Design review of a nanobody against a phage glutaredoxin protein

Target, phage glutaredoxin protein: MNETKYLLFGSPTCMPCKNLKGILPVMNFEFEYKDVFENPELAAEHMVMSTPTMVKFVNGEKVATKVGQGEIMKFVDEEQNK

Starting nanobody, numbered sequentially along the chain: QVQLVESGGGLVQAGGSLRLSCAASGYTDGILIAGWFRQAPGKEREGVAAMVISSGTTLYADSVKGRFTISRDKGKNTVYLQMDSLKPEDTATYYCAALVAISSTSPESHWGQGTQVTVSS

Here is the predicted structure of the unmutated complex.
Amino acid sequence: MNETKYLLFGSPTCMPCKNLKGILPVMNFEFEYKDVFENPELAAEHMVMSTPTMVKFVNGEKVATKVGQGEIMKFVDEEQNK
Amino acid sequence: QVQLVESGGGLVQAGGSLRLSCAASGYTDGILIAGWFRQAPGKEREGVAAMVISSGTTLYADSVKGRFTISRDKGKNTVYLQMDSLKPEDTATYYCAALVAISSTSPESHWGQGTQVTVSS
């Protein structure tokens, strides 16, 4: 019924983005990675002005935005302890 | 390095209009996305409008659709926010922001200092 989706916006040389891309799969956290150079319209649609930025959707609606490696890790931890 | 300077804020009565300007200087050819954000006291900063520079595609928050228009003057390296039908809830500090490609793989975010918009009832 409820479809939850996570997008992680990043860029190739962003070290915090590389850290998240390495850590999140080890935590069994599913997400889609979106490079802002390859996806500028999608980034603009969600008002993404920095990397890394994670956006959570429930049934296609944006319900949360977290900016920076630290806030994203805290958010993921909270999501997995629900 | 990109520098962003906002102007055009002020006090206006409800139903009125204001036009904000964001002048960009420095390495402006690398700007990927330009946009406007706002923050009222005690509230989180929220995105208002954005433009993808290469395509001219514009995006708006639902709360401002039909009332606000983002536009650009490429010759002046300036992005505008036309705000019509202003409401007291539009009262906030408005910030210009840009996501800038400093290389083909490295973006950087830049923010202006903010300009105050106050809408009186």
């Amino acid at each position: 019924m409820n479809e939850t989706k996570y997008l992680l916006f990043g860029s190739p040389t962003c070290m915090p983005c590389k850290n998240l891309k390495g850590i999140l799969p080890v935590m069994n956290f599913e997400f889609e990675y979106k490079d802002v150079f390859e996806n500028p319209e999608l980034a603009a649609e969600h008002m993404v002005m920095s990397t890394p930025t994670m956006v959570k959707f429930v049934n296609g609606e944006k319900v949360a935005t977290k900016v920076g490696q630290g806030e994203i890790m805290k958010f993921v931890d909270e999501e997995q302890n629900k | 390095q990109v520098q962003l300077v906002e102007s055009g804020g002020g006090l206006v009565q409800a139903g009125g209009s204001l036009r904000l300007s964001c002048a960009a200087s420095g390495y402006t050819d690398g700007i990927l996305i330009a946009g406007w954000f706002r923050q009222a006291p005690g509230k989180e900063r929220e995105g208002v409008a954005a433009m993808v520079i290469s395509s001219g595609t514009t995006l708006y928050a639902d709360s401002v659709k039909g009332r606000f228009t983002i536009s650009r003057d490429k010759g002046k390296n300036t992005v505008y926010l036309q705000m019509d039908s202003l409401k007291p809830e539009d009262t906030a500090t408005y910030y210009c922001a840009a996501l800038v490609a400093i290389s083909s793989t490295s973006p950087e975010s830049h923010w202006g200092q903010g300009t105050q918009v106050t809408v009186s009832s």

The structures and binding effects described here, however reasonable they look, were computed and not measured.

The first candidate, I33F/V52H/S104W, was predicted to bind far more weakly than the starting design, which remained the template. Binder I33 in CDR1 had rested against target P40, A43, A44 and M49, V52 in CDR2 against P40 and E41, and S104 in CDR3 had grazed target F37. The model could not place the mutant reliably, perhaps because three new rings crowded the interface.

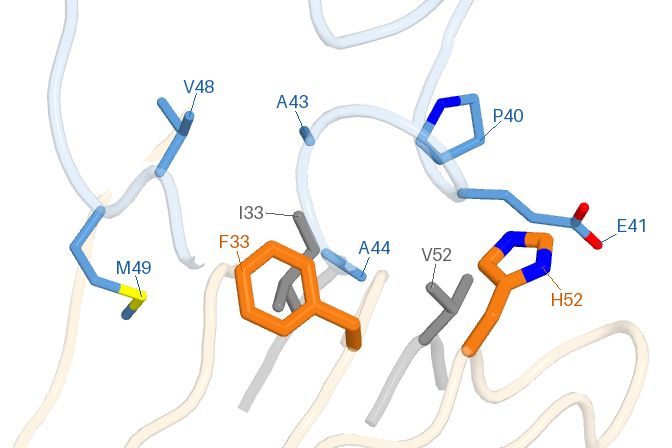
I33F and V52H near target P40, E41, A44 and M49, with old side chains gray, new ones orange and target residues blue. Here and below, any dashes link polar atoms that lie close in one sampled model; the text follows the consensus of the predictions, so the two can differ.

T105S/S106M, in CDR3, was predicted to diminish binding. Serine at 105 preserved the contact with target P12 and the backbone hydrogen bonds with T13. Methionine at 106, lacking a hydroxyl, gave up the serine's hydrogen bond to T13, and binder I33 also lost target P40. The missing bond was a plausible cost, though neither mutation was tested alone.

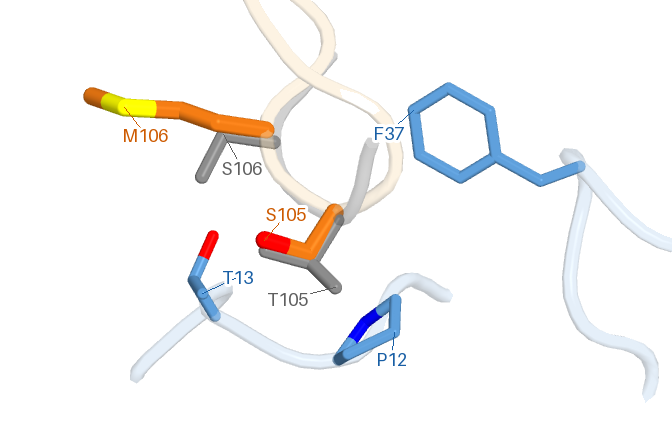
T105S and S106M beside target P12, T13 and F37.

The calculation strongly disfavored L32I/L99N/S104N. Binder L32 had leaned on target F37, while L99 in CDR3 lay against V36 and M49. No dependable complex emerged. Placing a polar amide against two hydrophobic side chains may have hurt, but its effect could not be separated from the other mutations.

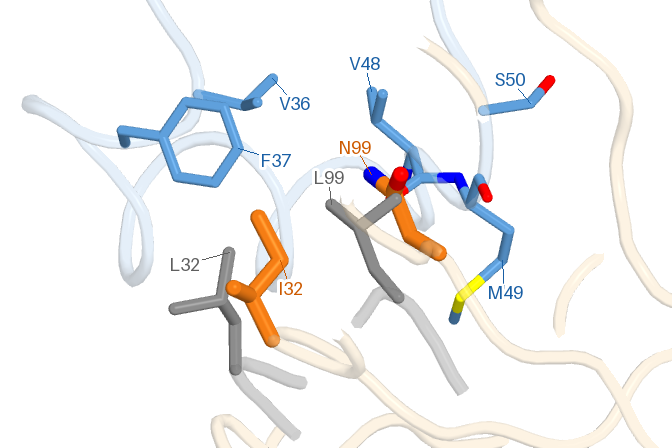
L99N and L32I near target V36, F37 and M49.

S55Y/L99H was much less likely to bind, by the model. It replaced the CDR2 serine that hydrogen-bonded to target E41 with a bulky ring and again made position 99 more polar. The binding mode became uncertain, and either change could have been responsible.

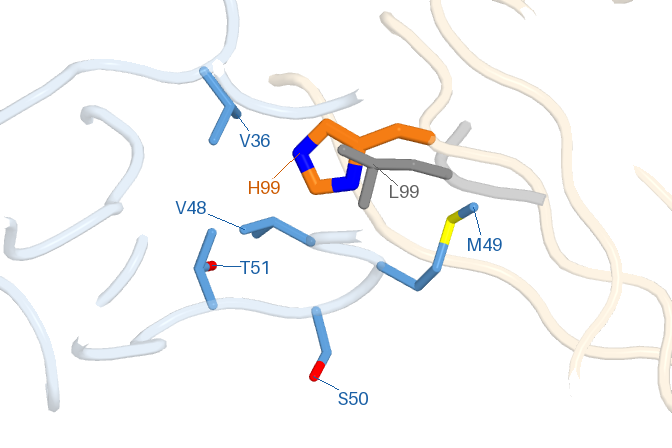
L99H near target V36, M49 and T51.

Weaker binding was predicted for T57E/S104R/T105Y. Binder T57 had touched target E41, so glutamate there risked charge repulsion, while tyrosine was a large substitute for the threonine fitted against P12 and T13. Without a trustworthy structure for the mutant, both explanations remained conjecture.

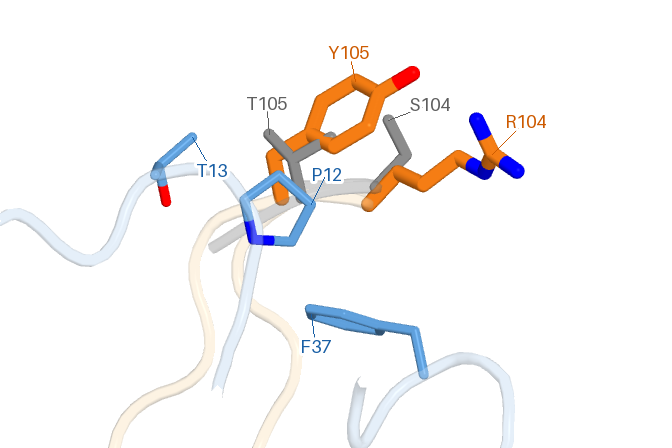
T105Y and S104R near target P12, T13 and F37.

S103G/S109T was disfavored by the calculation. These CDR3 serines had only skimmed the target, S103 at F37 and S109 at M49 and S50, yet the model no longer settled on a complex. Such light contacts did not explain the result, though glycine's flexibility or threonine's branching might have altered the loop.

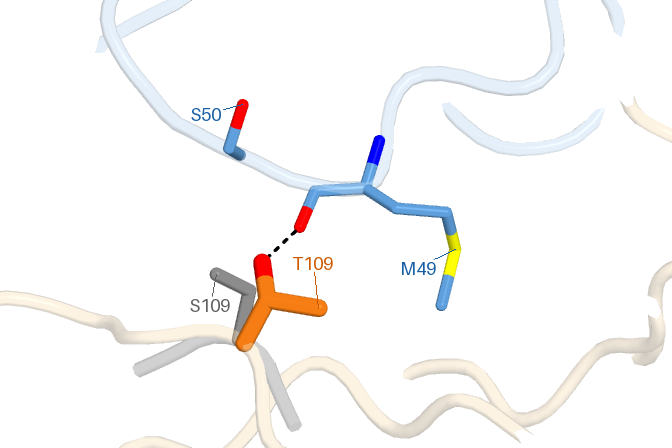
S109T beside target M49 and S50.

L32M/S54R was predicted to boost binding and became the template. Methionine kept the contact between binder position 32 and target F37, and its flexible, sulfur-bearing chain may have suited the aromatic ring. Position 54 in CDR2 had no lasting target contact as either serine or arginine, so the contacts left the source of the gain open.

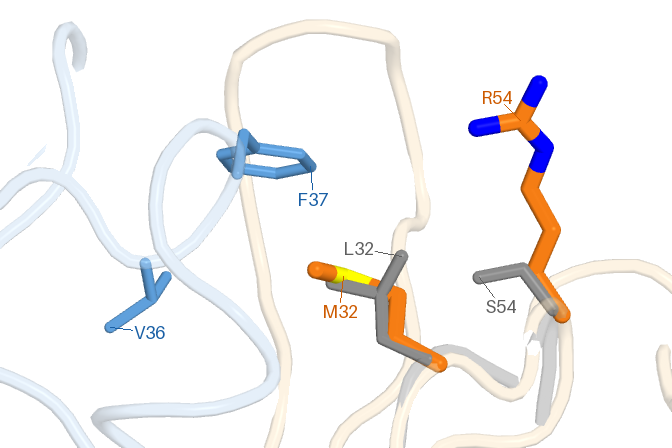
L32M and S54R, with target V36 and F37.

Against this new template, V52I/S106T was less likely to bind, by the model. T106 retained the hydrogen bond to target T13, but I52 touched E41 and A44 where valine had touched P40 and E41. Binder S109 gained target S50, while I33 lost P40, A50 lost A44 and S55 lost its bond to E41. One extra carbon at 52 may have been enough to shift CDR2 along the target helix.

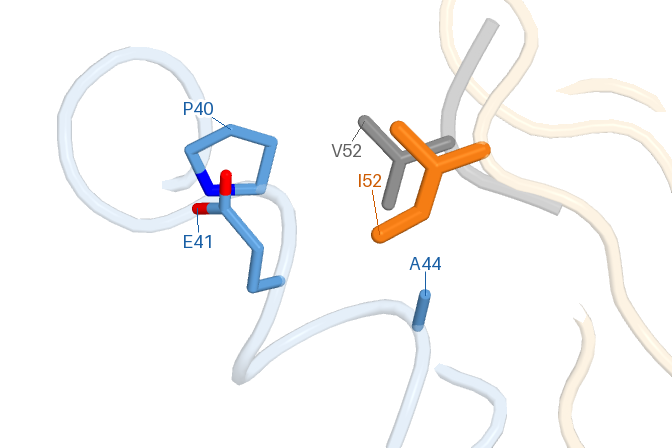
V52I against target P40, E41 and A44.

M32F/S55T/A101P was predicted to bind more weakly. Binder F32 reached target P40 as well as F37, and P101 in CDR3 stayed against target F37 as alanine had. However, T55 only brushed E41, I33 lost P40, and T105 lost both P12 and its backbone-to-backbone bond with T13. The added ring contact apparently did not repay these losses.

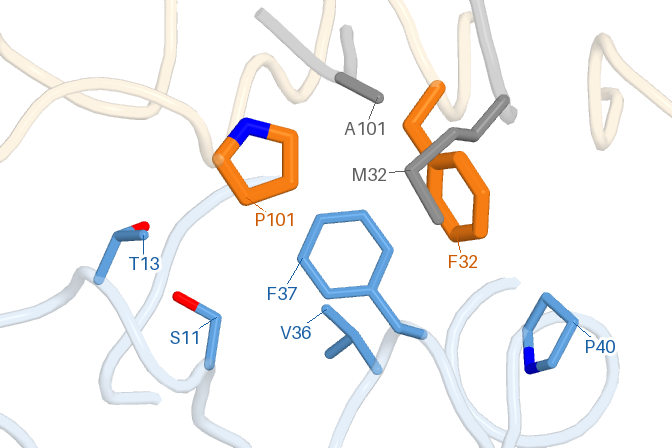
M32F and A101P near target T13, V36, F37 and P40.

A50H/S55R/L99D was predicted to diminish binding sharply, and its position on the target was unresolved. Histidine replaced a small CDR2 residue adjoining target A44, arginine replaced the serine bonded to E41, and aspartate put a charge where leucine had met V36 and M49. Burying that charge would probably have been costly.

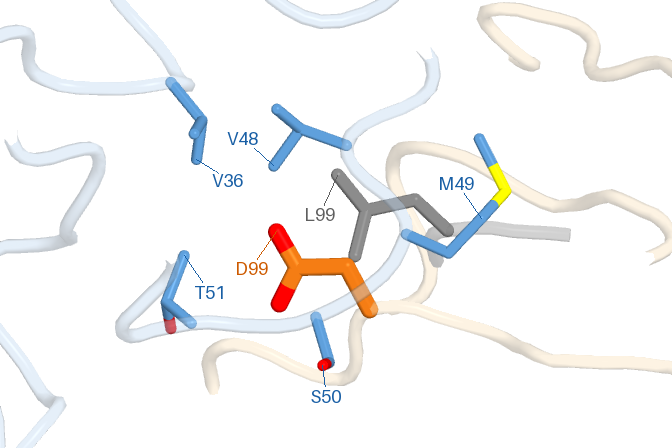
L99D near target V36, M49 and S50.

The model rated G35E/S55N/A101T far less likely to bind and found no convincing arrangement for it. Binder G35 in CDR1 had lain just within reach of target M49, where a glutamate may have lacked both room and water. The candidate also altered the hydrogen-bond partner of target E41 and added a hydroxyl beside target F37, so the cause was ambiguous.

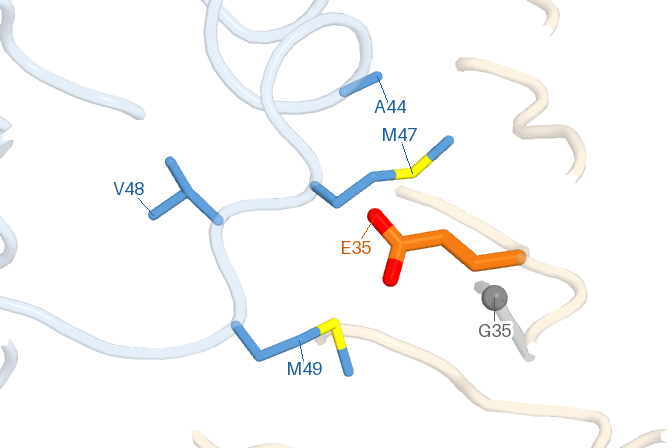
G35E near target A44, M47 and M49.

G30N/P107V was predicted to bind more tightly, and both mutations were carried forward. Position 30 in CDR1 made no consistent contact before or after. In CDR3, P107 had touched target S11 and F37, whereas valine nestled against V36, F37 and T51. Binder T105 added a hydrogen bond and close contact with T13, although S109 lost a bond to the M49 backbone. A compact hydrophobic side chain, free of proline's backbone constraint, may have let the loop sit better.

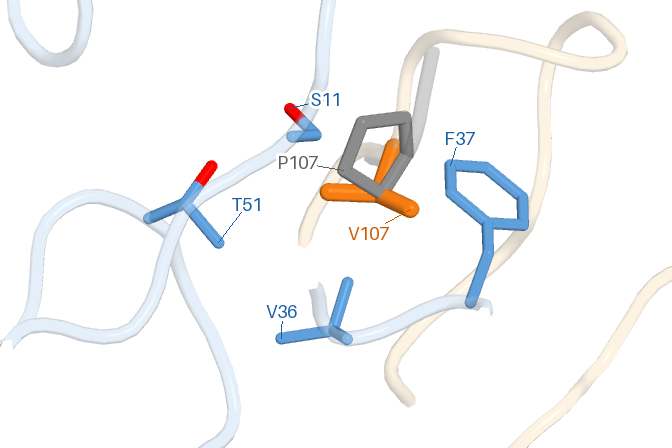
P107V among target S11, V36, F37 and T51.

M32F/A97Y/S106M was heavily disfavored relative to the updated template. Binder M32 had lain against target F37, A97 had just reached M49, and S106 now made only glancing contacts with S11, T13 and F37. All three became bulkier, and the lack of a credible complex was consistent with crowding.

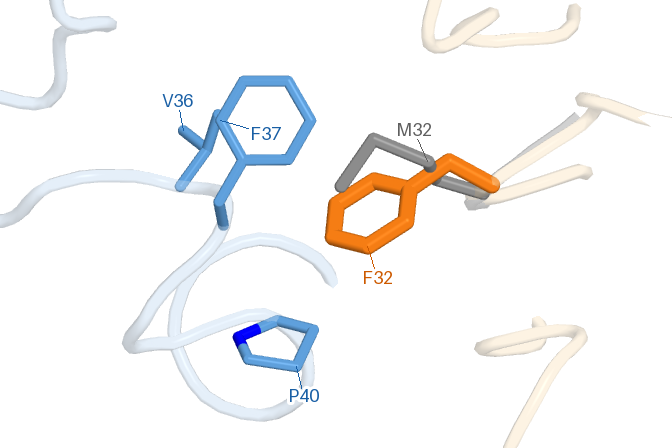
M32F near target V36, F37 and P40.

A large loss of binding was predicted for V107F/S109A. F107 kept the valine's partners and added target S11 and S50, A109 traded S50 for M49, and binder W111 also reached M49. Meanwhile I33 lost A43 and M49, and L99 lost V36. The larger ring may have propped the central hydrophobic surfaces apart, gaining contacts of its own at their expense.

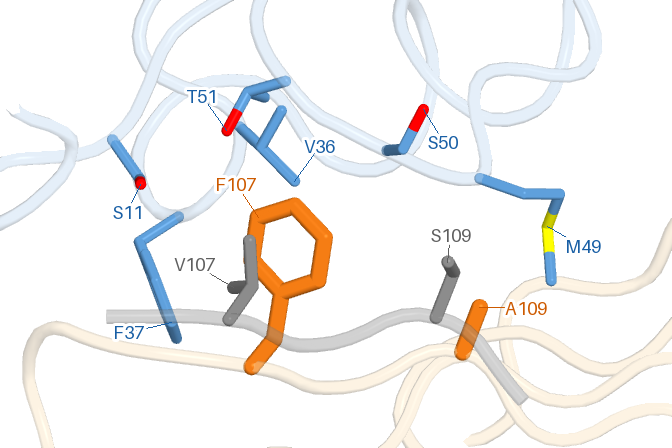
V107F and S109A near target V36, F37, M49, S50 and T51.

V52F/A97Y/S104I was predicted to bind much more weakly and could not be positioned with confidence. It enlarged binder residues facing target P40 and E41, M49, and F37, respectively. Together with the histidine and isoleucine candidates, it suggested little spare room at 52, although each had carried other mutations.

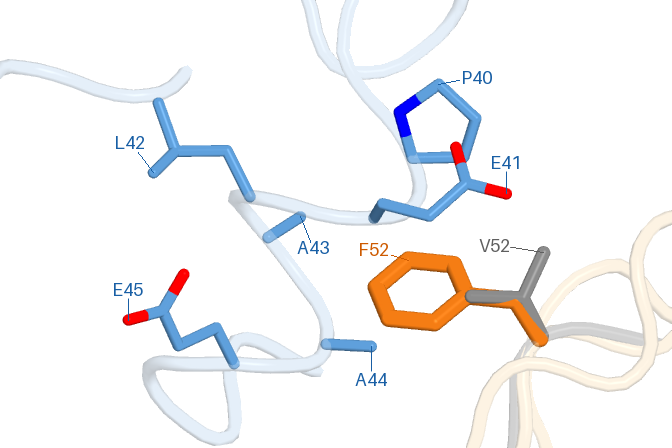
V52F, laid onto the template's pose, near target P40, E41 and A44.

M32F/S55T was far less likely to bind, by the model. This time T55 kept the hydrogen bond to target E41, while F32 left target F37 for V36 and P40. Losing that aromatic partner may have mattered, but F32 had retained it in an earlier disfavored candidate, so this was at best a partial explanation.

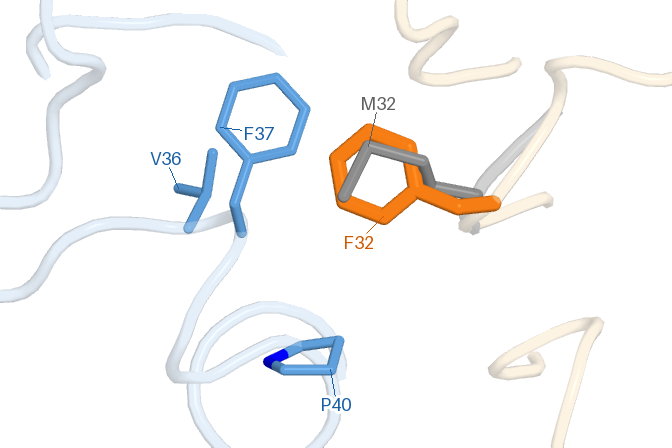
M32F with target V36, F37 and P40.

The calculation disfavored I33Y/L99F. Y33 kept target A43 and A44 but exchanged M49 for V48, hydrogen-bonding to its backbone, while F99 held the leucine's contacts with V36 and M49. Binder M32 gained V36, A50 moved from A44 to M47, and S109 regained its bond to the M49 backbone. T105, however, lost a bond to T13, and V107 lost V36. The two rings seemed to rearrange the interface without improving its fit.

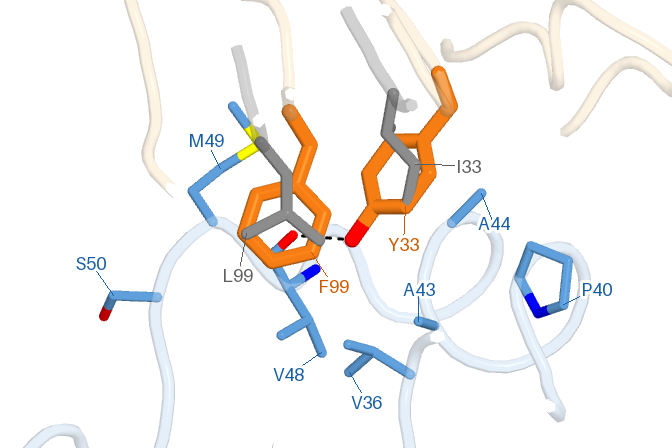
I33Y and L99F near target V36, A44, V48 and M49.

G56D/L59I/E108S was predicted to boost binding and was kept. I59 in CDR2 touched target A44 and E45 as leucine had, and positions 56 and 108 had no persistent contacts before or after. Binder A50 lost A44, but A97 closed against M49, and the previously introduced R54 now met P40 and formed a salt bridge with E41. The gain may therefore have been indirect, through repositioning of the loops, and no single mutation could be credited.

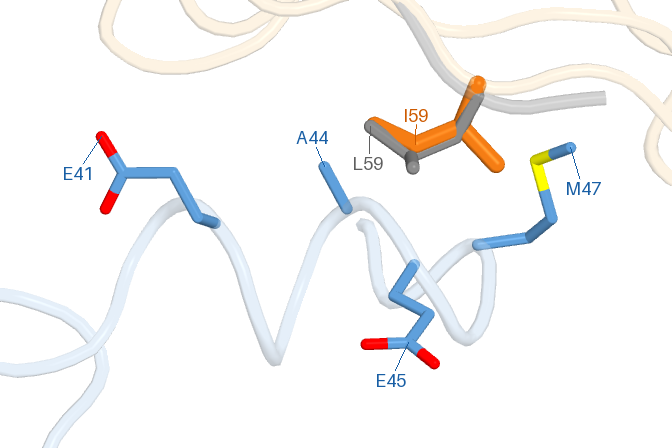
L59I near target E41, A44 and E45.

That candidate was the best overall, combining G30N/L32M/S54R/G56D/L59I/P107V/E108S. It had a confidently modelled interface and was predicted to bind far more tightly than the starting design.

Final nanobody: QVQLVESGGGLVQAGGSLRLSCAASGYTDNIMIAGWFRQAPGKEREGVAAMVIRSDTTIYADSVKGRFTISRDKGKNTVYLQMDSLKPEDTATYYCAALVAISSTSVSSHWGQGTQVTVSS

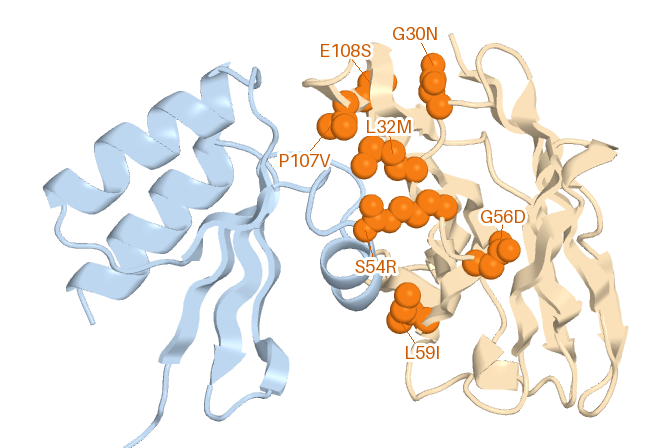
The final complex, with the target pale blue, the binder pale orange and side chains that differ from the start as orange spheres.

The predictions favored moderately sized hydrophobic side chains around target V36, F37 and M49. Binder M32, A101 and V107 surrounded target F37, L99 bridged V36 and M49, and I33, A97 and the binder's own framework F37 also covered M49. Along the target helix from P40 to E45, the preferred design used aliphatic I33, V52 and I59, with S55 and positively charged R54 engaging E41. At the edges, it used the small polar residues T105, bonded to target T13, and S109, bonded to the M49 backbone.

The calculations argued against new aromatic rings at binder positions 32, 33, 52, 97 and 107, polar or charged residues at 99, and replacement of S55. Because mutations always came in groups, these were patterns and not isolated effects. The favored candidates paired modest aliphatic substitutions at the interface with polar changes outside it, whereas extra contacts from a bulkier side chain tended to accompany losses elsewhere.